# Mutating a nanobody against an Escherichia coli peptide beta-hydroxylase

The target is the aKG-HExxH-type peptide beta-hydroxylase of Escherichia coli, or possibly one domain of it.

Target sequence: MWITIAPFVTTDNVFSPWKGEGRNERGLLHAVYVFSNIKNFWLKVHAQSNHINDFAVKRINEIQKELSTAGHILKSDALTPEGRMLACLCLL

Starting nanobody, numbered sequentially rather than by an antibody scheme: QVQLVETGGGLVQAGGSLRLSCVASGGIFYPEAMGWFRQAPGKERDFVAGILTGSGDAYYQDSVKGRFTISRDNAKNTVYLQMNSLKPEDTAVYYCKALIRSYSSPYYTDNVWGRGTLVTVSS

Here is the predicted structure of the unmutated complex.
Amino acid sequence: MWITIAPFVTTDNVFSPWKGEGRNERGLLHAVYVFSNIKNFWLKVHAQSNHINDFAVKRINEIQKELSTAGHILKSDALTPEGRMLACLCLL
Amino acid sequence: QVQLVETGGGLVQAGGSLRLSCVASGGIFYPEAMGWFRQAPGKERDFVAGILTGSGDAYYQDSVKGRFTISRDNAKNTVYLQMNSLKPEDTAVYYCKALIRSYSSPYYTDNVWGRGTLVTVSS
């Protein structure tokens, strides 16, 4: 995680759709990573289902909206090149 | 408004090469990142390669690393996927995707998908 965020550049007023205000860029980037993987899990569940999986579809859509609102992480000066790569790949 | 159109798919023998193109239209287009995904029959859509438009840094799924190259021509709003040493397991519909800033808010991002292009690799 420290490789993805510069150790001396942080704020405590970063908005997170999962935790609201008061998070830092490290916490937001971690959440973007975690929720992008949760979305991928539900995409796999949905793709393997022979029946309509309404819960999976709902979770995918909810997480996509949350990831969209977390896109402001890409404007942060705290991101290293590695952190920007991770954020972009997770949001892509 | 932004539309992505993939071209270059087709039938090719194993060991062969194809170059996919993804052209964006809809005026000025400055995505944060672009990528290629693929979906084989009966499988989920999987990441293949991505490129950051600012730095040009690229990232690849392990199974295609060294065989596929993603690149972008900013002047043409086009991203490419050069696919070499193709294998039957590469058979899939290939989709272009872009990560853009939302028109409703510069703090939000959106994804734009292309329609896909079929790549079939025969033995």

All structures and effects on binding are computed, and none has been tested experimentally.

## The CDR loops

Within the binder, p.Glu32Pro in CDR1 together with p.Ala98Gly, p.Arg101Tyr and p.Thr109Gln in CDR3 greatly decreases predicted affinity. In the starting design, which remains the baseline, binder Glu32 rests on target Leu74, Ala98 grazes target Leu92, and Arg101 and Thr109 hydrogen-bond to target Gly71 and Ser68, respectively. The variant has no reliable pose, so its contacts are unknown. Proline and glycine may disturb the loops, but no single mutation can be blamed.

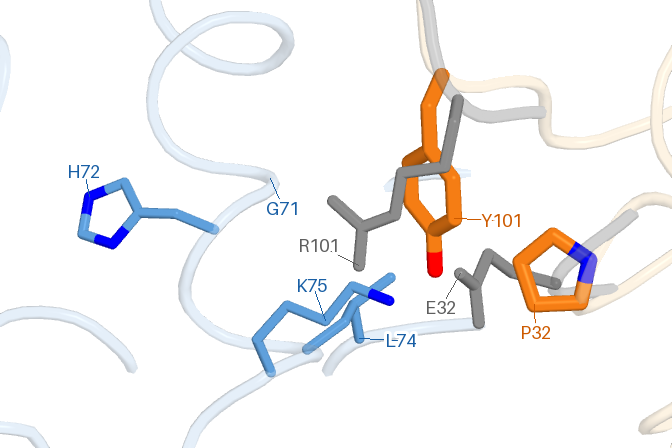
Mutations p.Arg101Tyr and p.Glu32Pro laid onto the baseline pose, with old side chains gray, new ones orange and target Gly71, Leu74 and Lys75 blue. In every panel, a dashed line is a polar contact in that particular model; the text follows the consensus of the predictions, so the two can differ.

The model says that p.Pro31Thr in CDR1 with p.Ser104Tyr, p.Thr109Ser and p.Asn111Arg in CDR3 weakens the interface, so the baseline stands. Binder positions 31 and 104 make no lasting contact before or after. Ser109 keeps the backbone bonds to target Ser68 but loses threonine's packing against target Gly71. Arg111 gives up a hydrogen bond to target Gln64 and brings positive charge near target Lys39. Either could contribute.

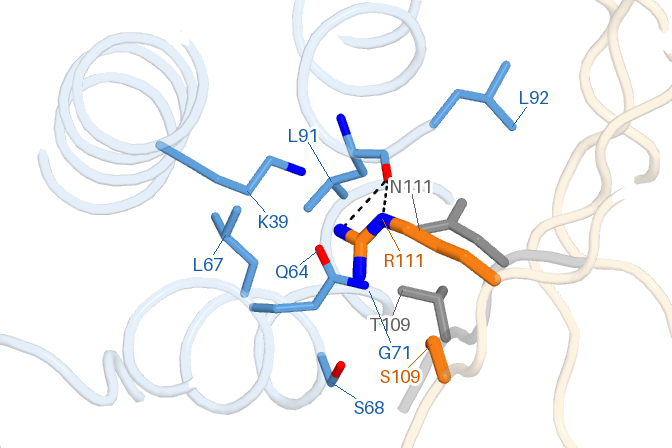
Mutations p.Asn111Arg and p.Thr109Ser with target Lys39, Gln64, Ser68, Gly71 and Leu91.

Carrying p.Ala33Val in CDR1, p.Leu52Glu and p.Tyr59Phe in CDR2, and p.Thr109Tyr in CDR3, the binder is predicted to interact more strongly than the baseline does. Val33 sits against target Cys88 and Leu92, which alanine hardly reached. Glu52 trades contact with target Met85 for a salt bridge to target Arg84, Phe59 adds target Cys88, and Tyr109 packs against target Ser68 as well as Gly71. Binder Glu32 also pairs with target Lys75. Fuller packing and complementary charges probably share the credit, and all four mutations enter the baseline.

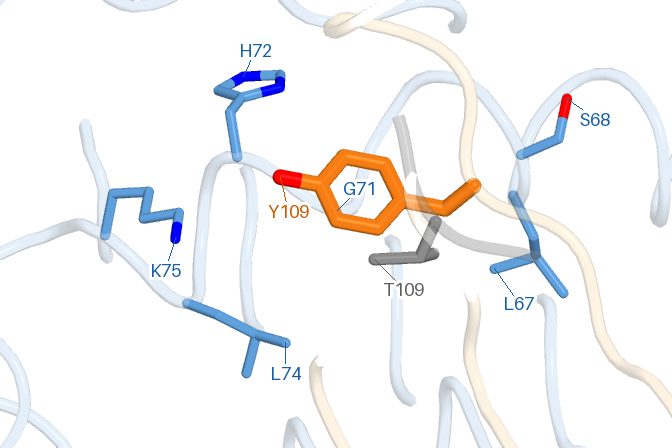
Mutation p.Thr109Tyr with target Ser68, Gly71, His72 and Lys75.

## CDR3 and the target helix around Ser68

When p.Tyr109Ser is introduced into the baseline, predicted binding declines sharply, and tyrosine stays. Serine preserves the backbone hydrogen bond to target Ser68 but no longer covers target Ser68 and Gly71. The salt bridge from binder Glu32 to target Lys75 also disappears. Small residues leave a shallow patch on a helix, which a broad ring seems to fill much better than serine can.

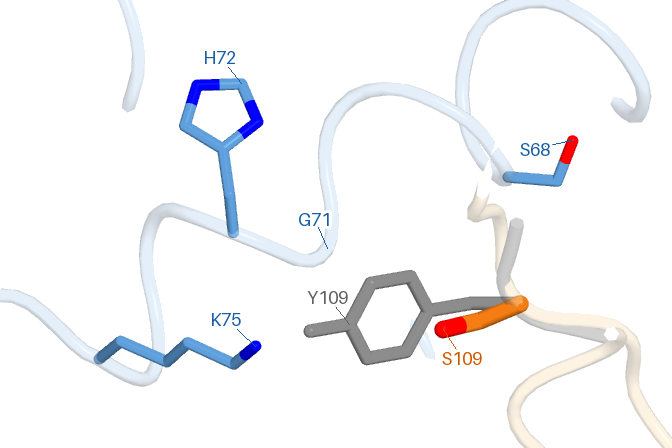
Mutation p.Tyr109Ser beside target Ser68, Gly71, His72 and Lys75.

Following p.Ser105Tyr in CDR3, the complex shows improved binding in the model, and this variant becomes the baseline. Neither side chain touches the target consistently, so direct contacts do not explain the gain. Binder Leu99 regains its packing against target Leu92, which may reflect an indirect effect on the loop's shape.

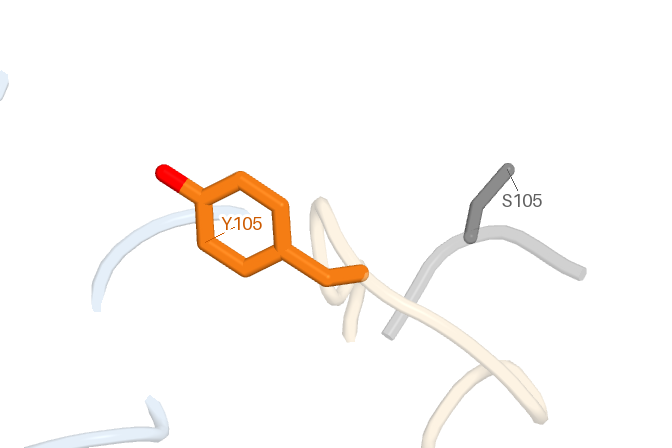
Mutation p.Ser105Tyr, with the old binder laid onto the new pose and no target residue close enough to draw.

With p.Gly35Arg in CDR1 and p.Lys97Pro, p.Tyr107Arg and p.Asn111Phe in CDR3 in place, predicted binding falls steeply, and the baseline is kept. There, binder Lys97 and Asn111 hydrogen-bond to the backbone of target Leu92 and Leu91, while Gly35 and Tyr107 only brush the target. The variant cannot be placed with confidence. Proline and phenylalanine side chains cannot donate those bonds, and arginine may crowd position 35, but these effects cannot be separated.

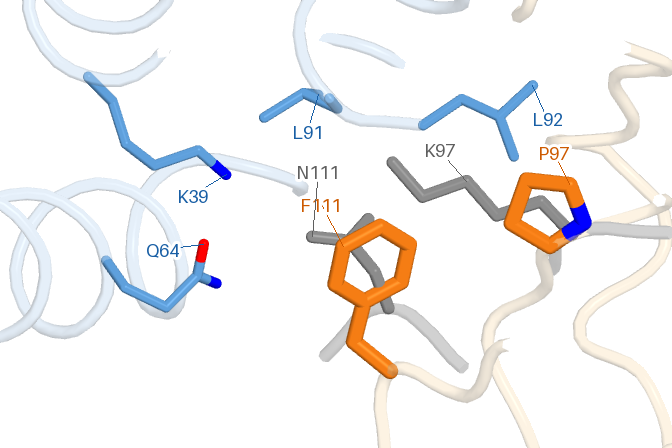
Mutations p.Asn111Phe and p.Lys97Pro laid onto the baseline pose, near target Lys39, Gln64, Leu91 and Leu92.

Within the binder, the p.Tyr109Arg change decreases predicted affinity and is not retained. Like tyrosine, arginine lies against target Ser68 and Gly71, and it hydrogen-bonds to both backbones. However, the backbone-to-backbone bond with Ser68 is gone, and a positive charge now sits close to target Lys75. Repulsion plausibly outweighs the new bonds.

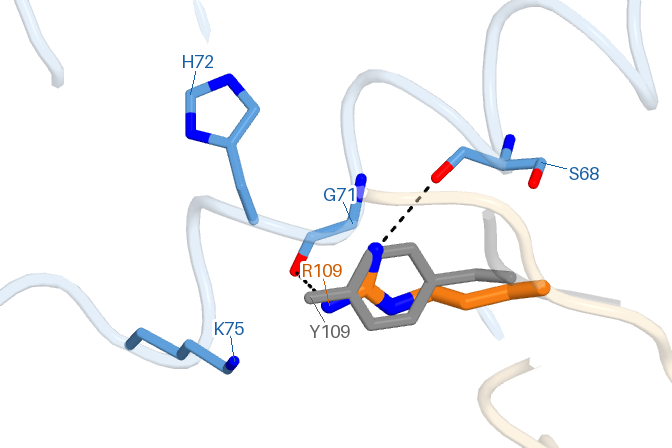
Mutation p.Tyr109Arg beside target Ser68, Gly71, His72 and Lys75.

## The loop edges and target Lys75

Carrying p.Asp57Thr in CDR2 and p.Ser102Thr in CDR3, the binder forms a stronger modeled interaction than the baseline, and both mutations are carried forward. Neither position has a stable target contact before or after. Elsewhere, binder Tyr107 settles on target Lys75, Tyr109 hydrogen-bonds to the backbone of target Gly71, and the Glu52 salt bridge to target Arg84, which comes and goes between models, is present again. The branched threonines may steady the loops, though their separate contributions are unknown.

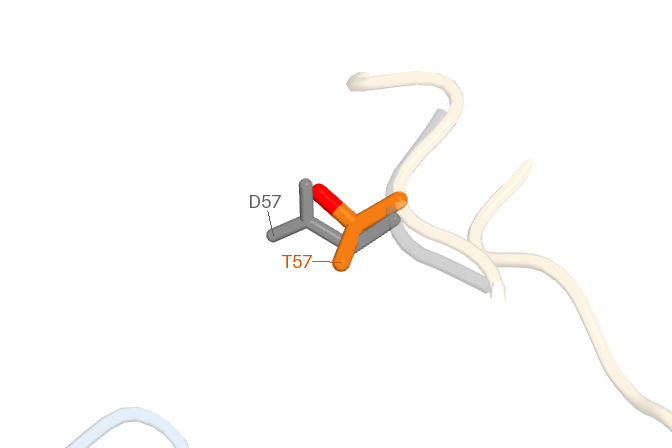
Mutation p.Asp57Thr, with no target residue near enough to be shown.

When p.Glu32Phe is introduced into CDR1 of the baseline, computed binding declines sharply, so glutamate stays. Phenylalanine leans on target Leu74 and Lys75 but cannot replace the salt bridge to that lysine. The newly gained contacts of binder Tyr107 and Tyr109 vanish too. This single mutation suggests that the site rewards charge pairing far more than added hydrophobic surface.

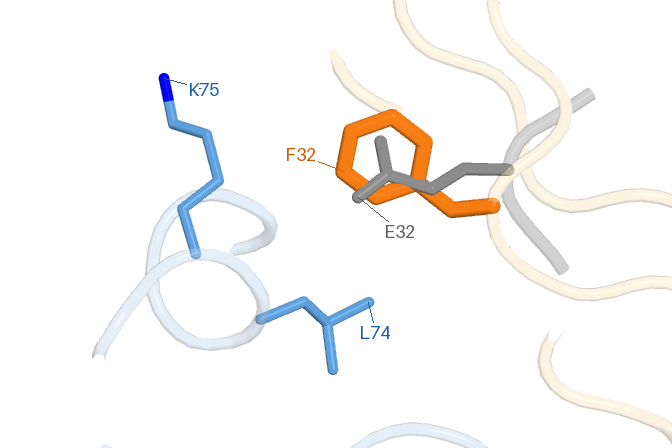
Mutation p.Glu32Phe next to target Leu74 and Lys75.

## CDR3 from target Leu92 to Ser68

Following p.Lys97Leu at the base of CDR3, the complex shows impaired predicted binding, and the baseline is unchanged. Lysine both packs against target Leu92, the last residue of the sequence shown, and hydrogen-bonds to its backbone. Leucine has no polar tip, and it meets target Phe41 in a different binding pose. Lys97 therefore seems to help fix the binder's orientation.

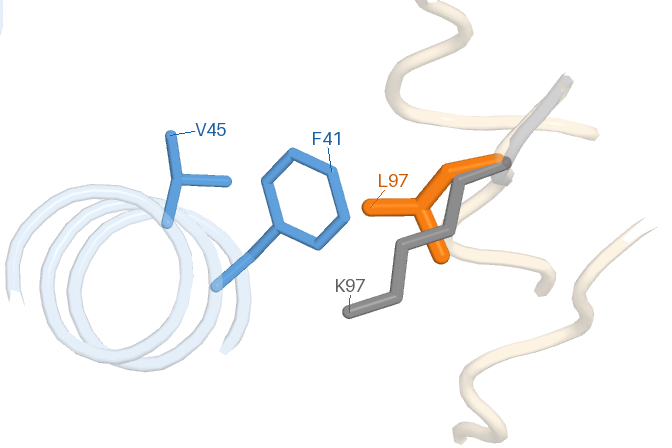
Mutation p.Lys97Leu near target Phe41 and Val45, with the old binder laid onto the new pose.

With p.Gly35Asp, p.Phe59Met, p.Tyr107His and p.Asn111Thr in place across the three loops, expected binding falls far below the baseline, and the variant is dropped. It yields no trustworthy pose. The mutations replace binder Phe59 on target Met85, Cys88 and Leu89, Tyr107 on target Lys75, and Asn111 on target Leu91 and Leu92. They also add a charge where glycine skims target Leu92. Any of these could matter.

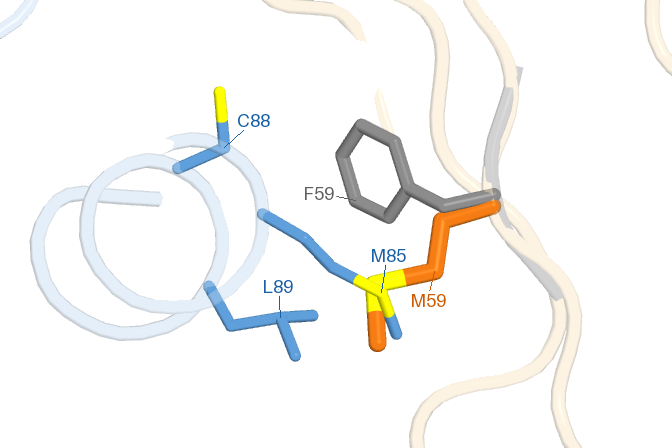
Mutation p.Phe59Met laid onto the baseline pose, with target Met85, Cys88 and Leu89.

Within the binder, the paired p.Tyr107Glu and p.Tyr109His changes decrease predicted affinity, so both tyrosines remain. Glu107 might seem a natural partner for target Lys75, yet it forms no salt bridge, loses tyrosine's contact with that lysine and only grazes target Ser68. His109 keeps the backbone bond to target Ser68 and contact with target Gly71, but loses packing on the former and the hydrogen bond to the latter. Both changes appear to thin the coverage of this helix.

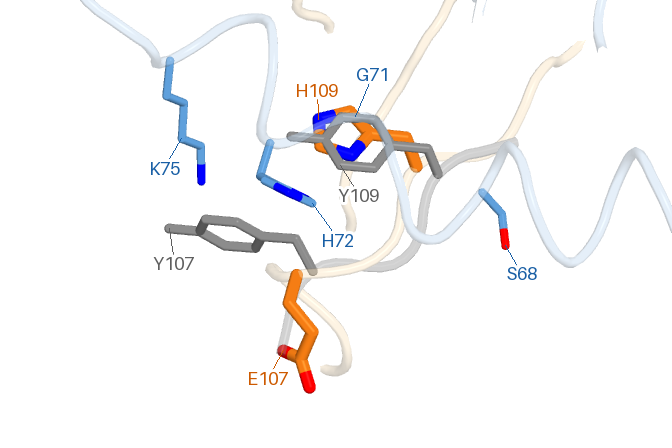
Mutations p.Tyr109His and p.Tyr107Glu with target Ser68, Gly71, His72 and Lys75.

The model says that p.Lys97Phe weakens the interface, and lysine is kept. As with leucine, the hydrogen bond and packing at target Leu92 give way to contact with target Phe41 in a different pose. An aliphatic and an aromatic replacement behave alike, supporting the inference that lysine's amino group matters here.

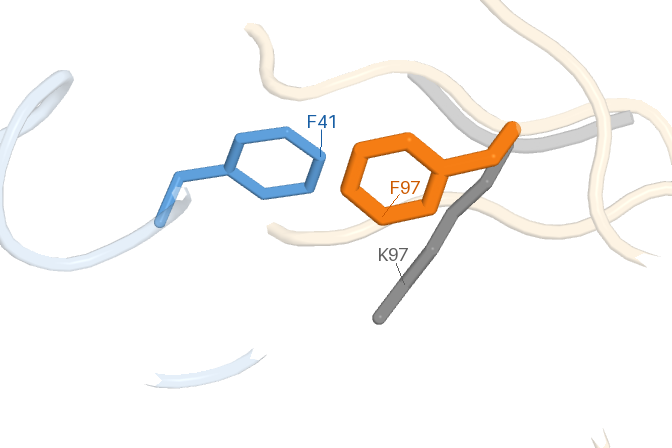
Mutation p.Lys97Phe near target Phe41, with the old binder laid onto the new pose.

Carrying p.Leu99Asp in CDR3, the binder forms a weaker predicted interaction than the baseline, which stands. Leucine nestles against target Leu91 and Leu92, whereas aspartate scarcely reaches them. The pose shifts, and binder Tyr107 and Tyr108 lose their hold on target Lys75 and Thr69. A short, charged side chain is probably a poor match for these nonpolar neighbors.

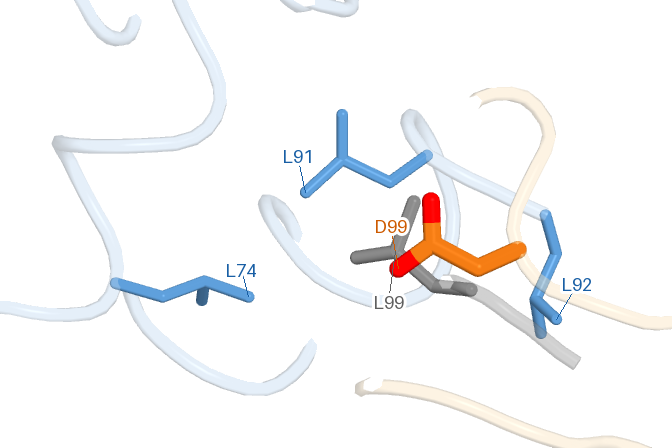
Mutation p.Leu99Asp among target Leu74, Leu91 and Leu92.

## CDR2 and CDR3 across the target helices

When p.Phe59Val, p.Arg101Gln, p.Tyr108Asn and p.Asn111Val are introduced into the baseline, modeled binding declines greatly, and none is kept. Val59 still reaches target Met85 and Leu89 but not Cys88, Asn108 largely loses target Thr69, and Val111 lacks the hydrogen bond to target Leu91. Binder Glu52 also loses its salt bridge. Gln101 removes a positive charge near target Lys75, but any benefit appears to be swamped.

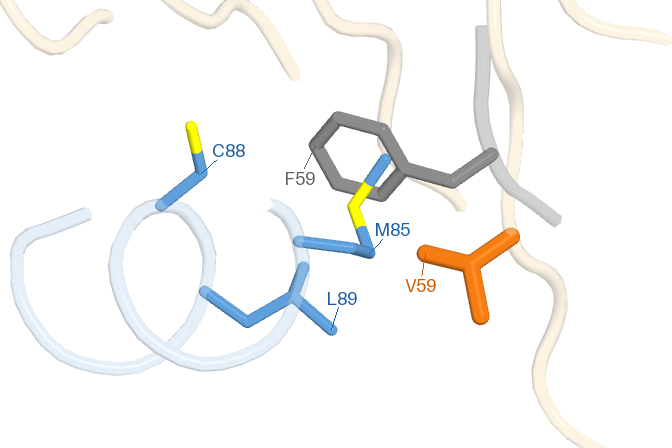
Mutation p.Phe59Val facing target Met85, Cys88 and Leu89.

Following p.Phe59Tyr, p.Thr102Asp, p.Tyr107Phe and p.Tyr109Leu, the complex shows severely impaired binding in the prediction, leaving the baseline as it is. No dependable pose emerges, so new contacts cannot explain the result. Removing the binder's Tyr109 ring from target Ser68 and Gly71 is one candidate, given the single mutations there. Still, the changes facing target Cys88 and Lys75, or the new charge at binder position 102, could also contribute.

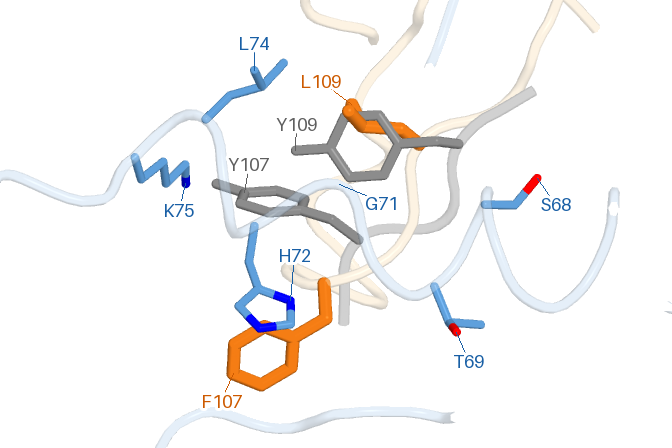
Mutations p.Tyr109Leu and p.Tyr107Phe laid onto the baseline pose, with target Ser68, Thr69, Gly71 and Lys75.

With p.Glu52Asp and p.Leu99Phe in place, predicted binding falls, and the pair is discarded. Asp52 keeps the charge and still touches target Cys88 but loses target Arg84, presumably because it is one carbon shorter. Phe99 retains target Leu91 while exchanging target Leu92 for Gly71 and Leu74. Binder Tyr107, Tyr108 and Tyr109 each lose an interaction, so the larger ring may be displacing CDR3.

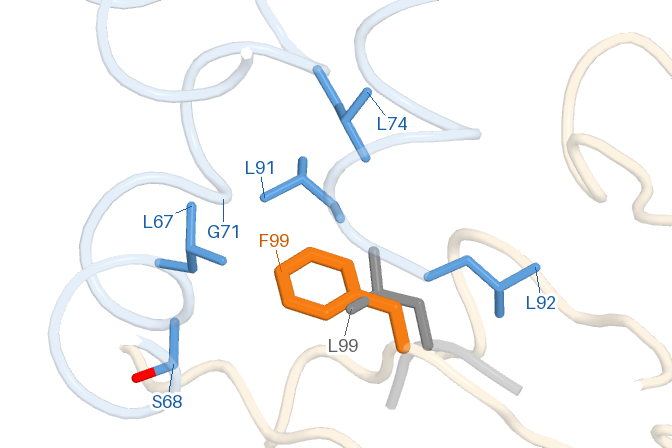
Mutation p.Leu99Phe among target Gly71, Leu74, Leu91 and Leu92.

Within the binder, p.Glu52Leu with p.Ala58Ile in CDR2 greatly decreases predicted affinity, and neither is adopted. Leu52 still lies against target Arg84 and Cys88 but cannot form the salt bridge. Binder Glu32 and Tyr107 also lose their interactions with target Lys75, and Phe59 loses target Leu89. The missing charge is a likely cause, although position 58, which makes no steady contact in either form, could act indirectly.

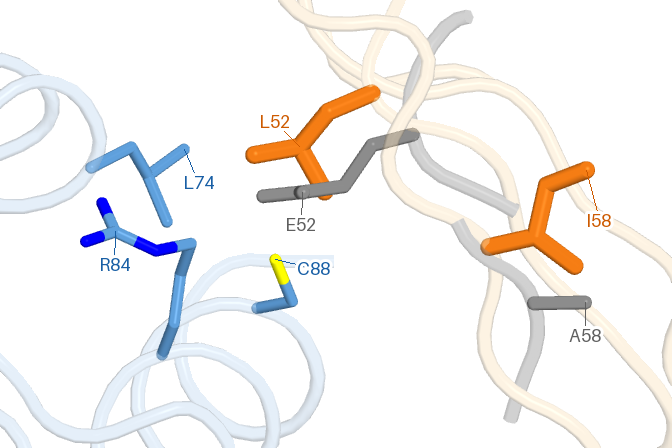
Mutations p.Glu52Leu and p.Ala58Ile with target Leu74, Arg84 and Cys88.

## The whole interface

The best design carries p.Ala33Val, p.Leu52Glu, p.Asp57Thr, p.Tyr59Phe, p.Ser102Thr, p.Ser105Tyr and p.Thr109Tyr. It is predicted to bind far better than the starting nanobody, and its interface is modeled with confidence.

Final sequence: QVQLVETGGGLVQAGGSLRLSCVASGGIFYPEVMGWFRQAPGKERDFVAGIETGSGTAFYQDSVKGRFTISRDNAKNTVYLQMNSLKPEDTAVYYCKALIRTYSYPYYYDNVWGRGTLVTVSS

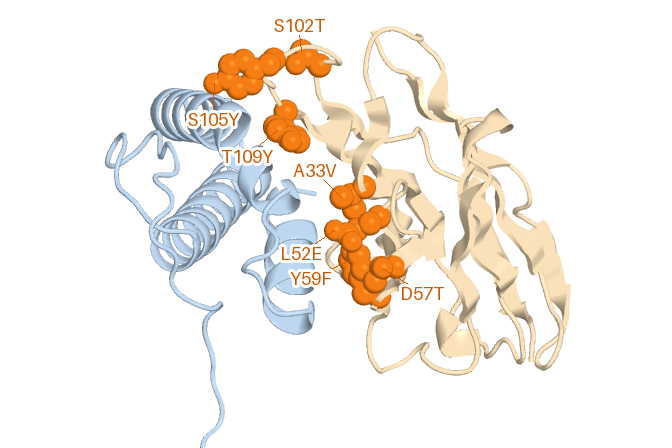
The final complex, with the target pale blue, the binder pale orange and side chains that differ from the start as orange spheres.

The predictions favor acidic binder residues that can reach the target's positive charges: Glu32 for target Lys75 and Glu52 for target Arg84. Framework Glu44, never varied, likewise pairs with target Lys44.

Over the target's nonpolar patch of Met85, Cys88, Leu89, Leu91 and Leu92, they favor hydrophobic side chains, supplied by binder Val33, Phe59 and Leu99 alongside framework Phe37 and Phe47. The target backbone at the end of this patch suits hydrogen-bond donors, namely binder Lys97 and, on evidence from combined mutations only, Asn111.

Along the target helix from Ser68 to Lys75, tyrosine is the best residue tried at binder position 109, with Tyr107 and Tyr108 packing nearby. Binder Tyr105 and the Thr57 and Thr102 pair are favored without steady contact, for reasons that remain uncertain.

The predictions disfavor replacing the paired glutamates with hydrophobic residues, putting serine or arginine at binder position 109, making position 97 nonpolar, and placing an acid at position 99.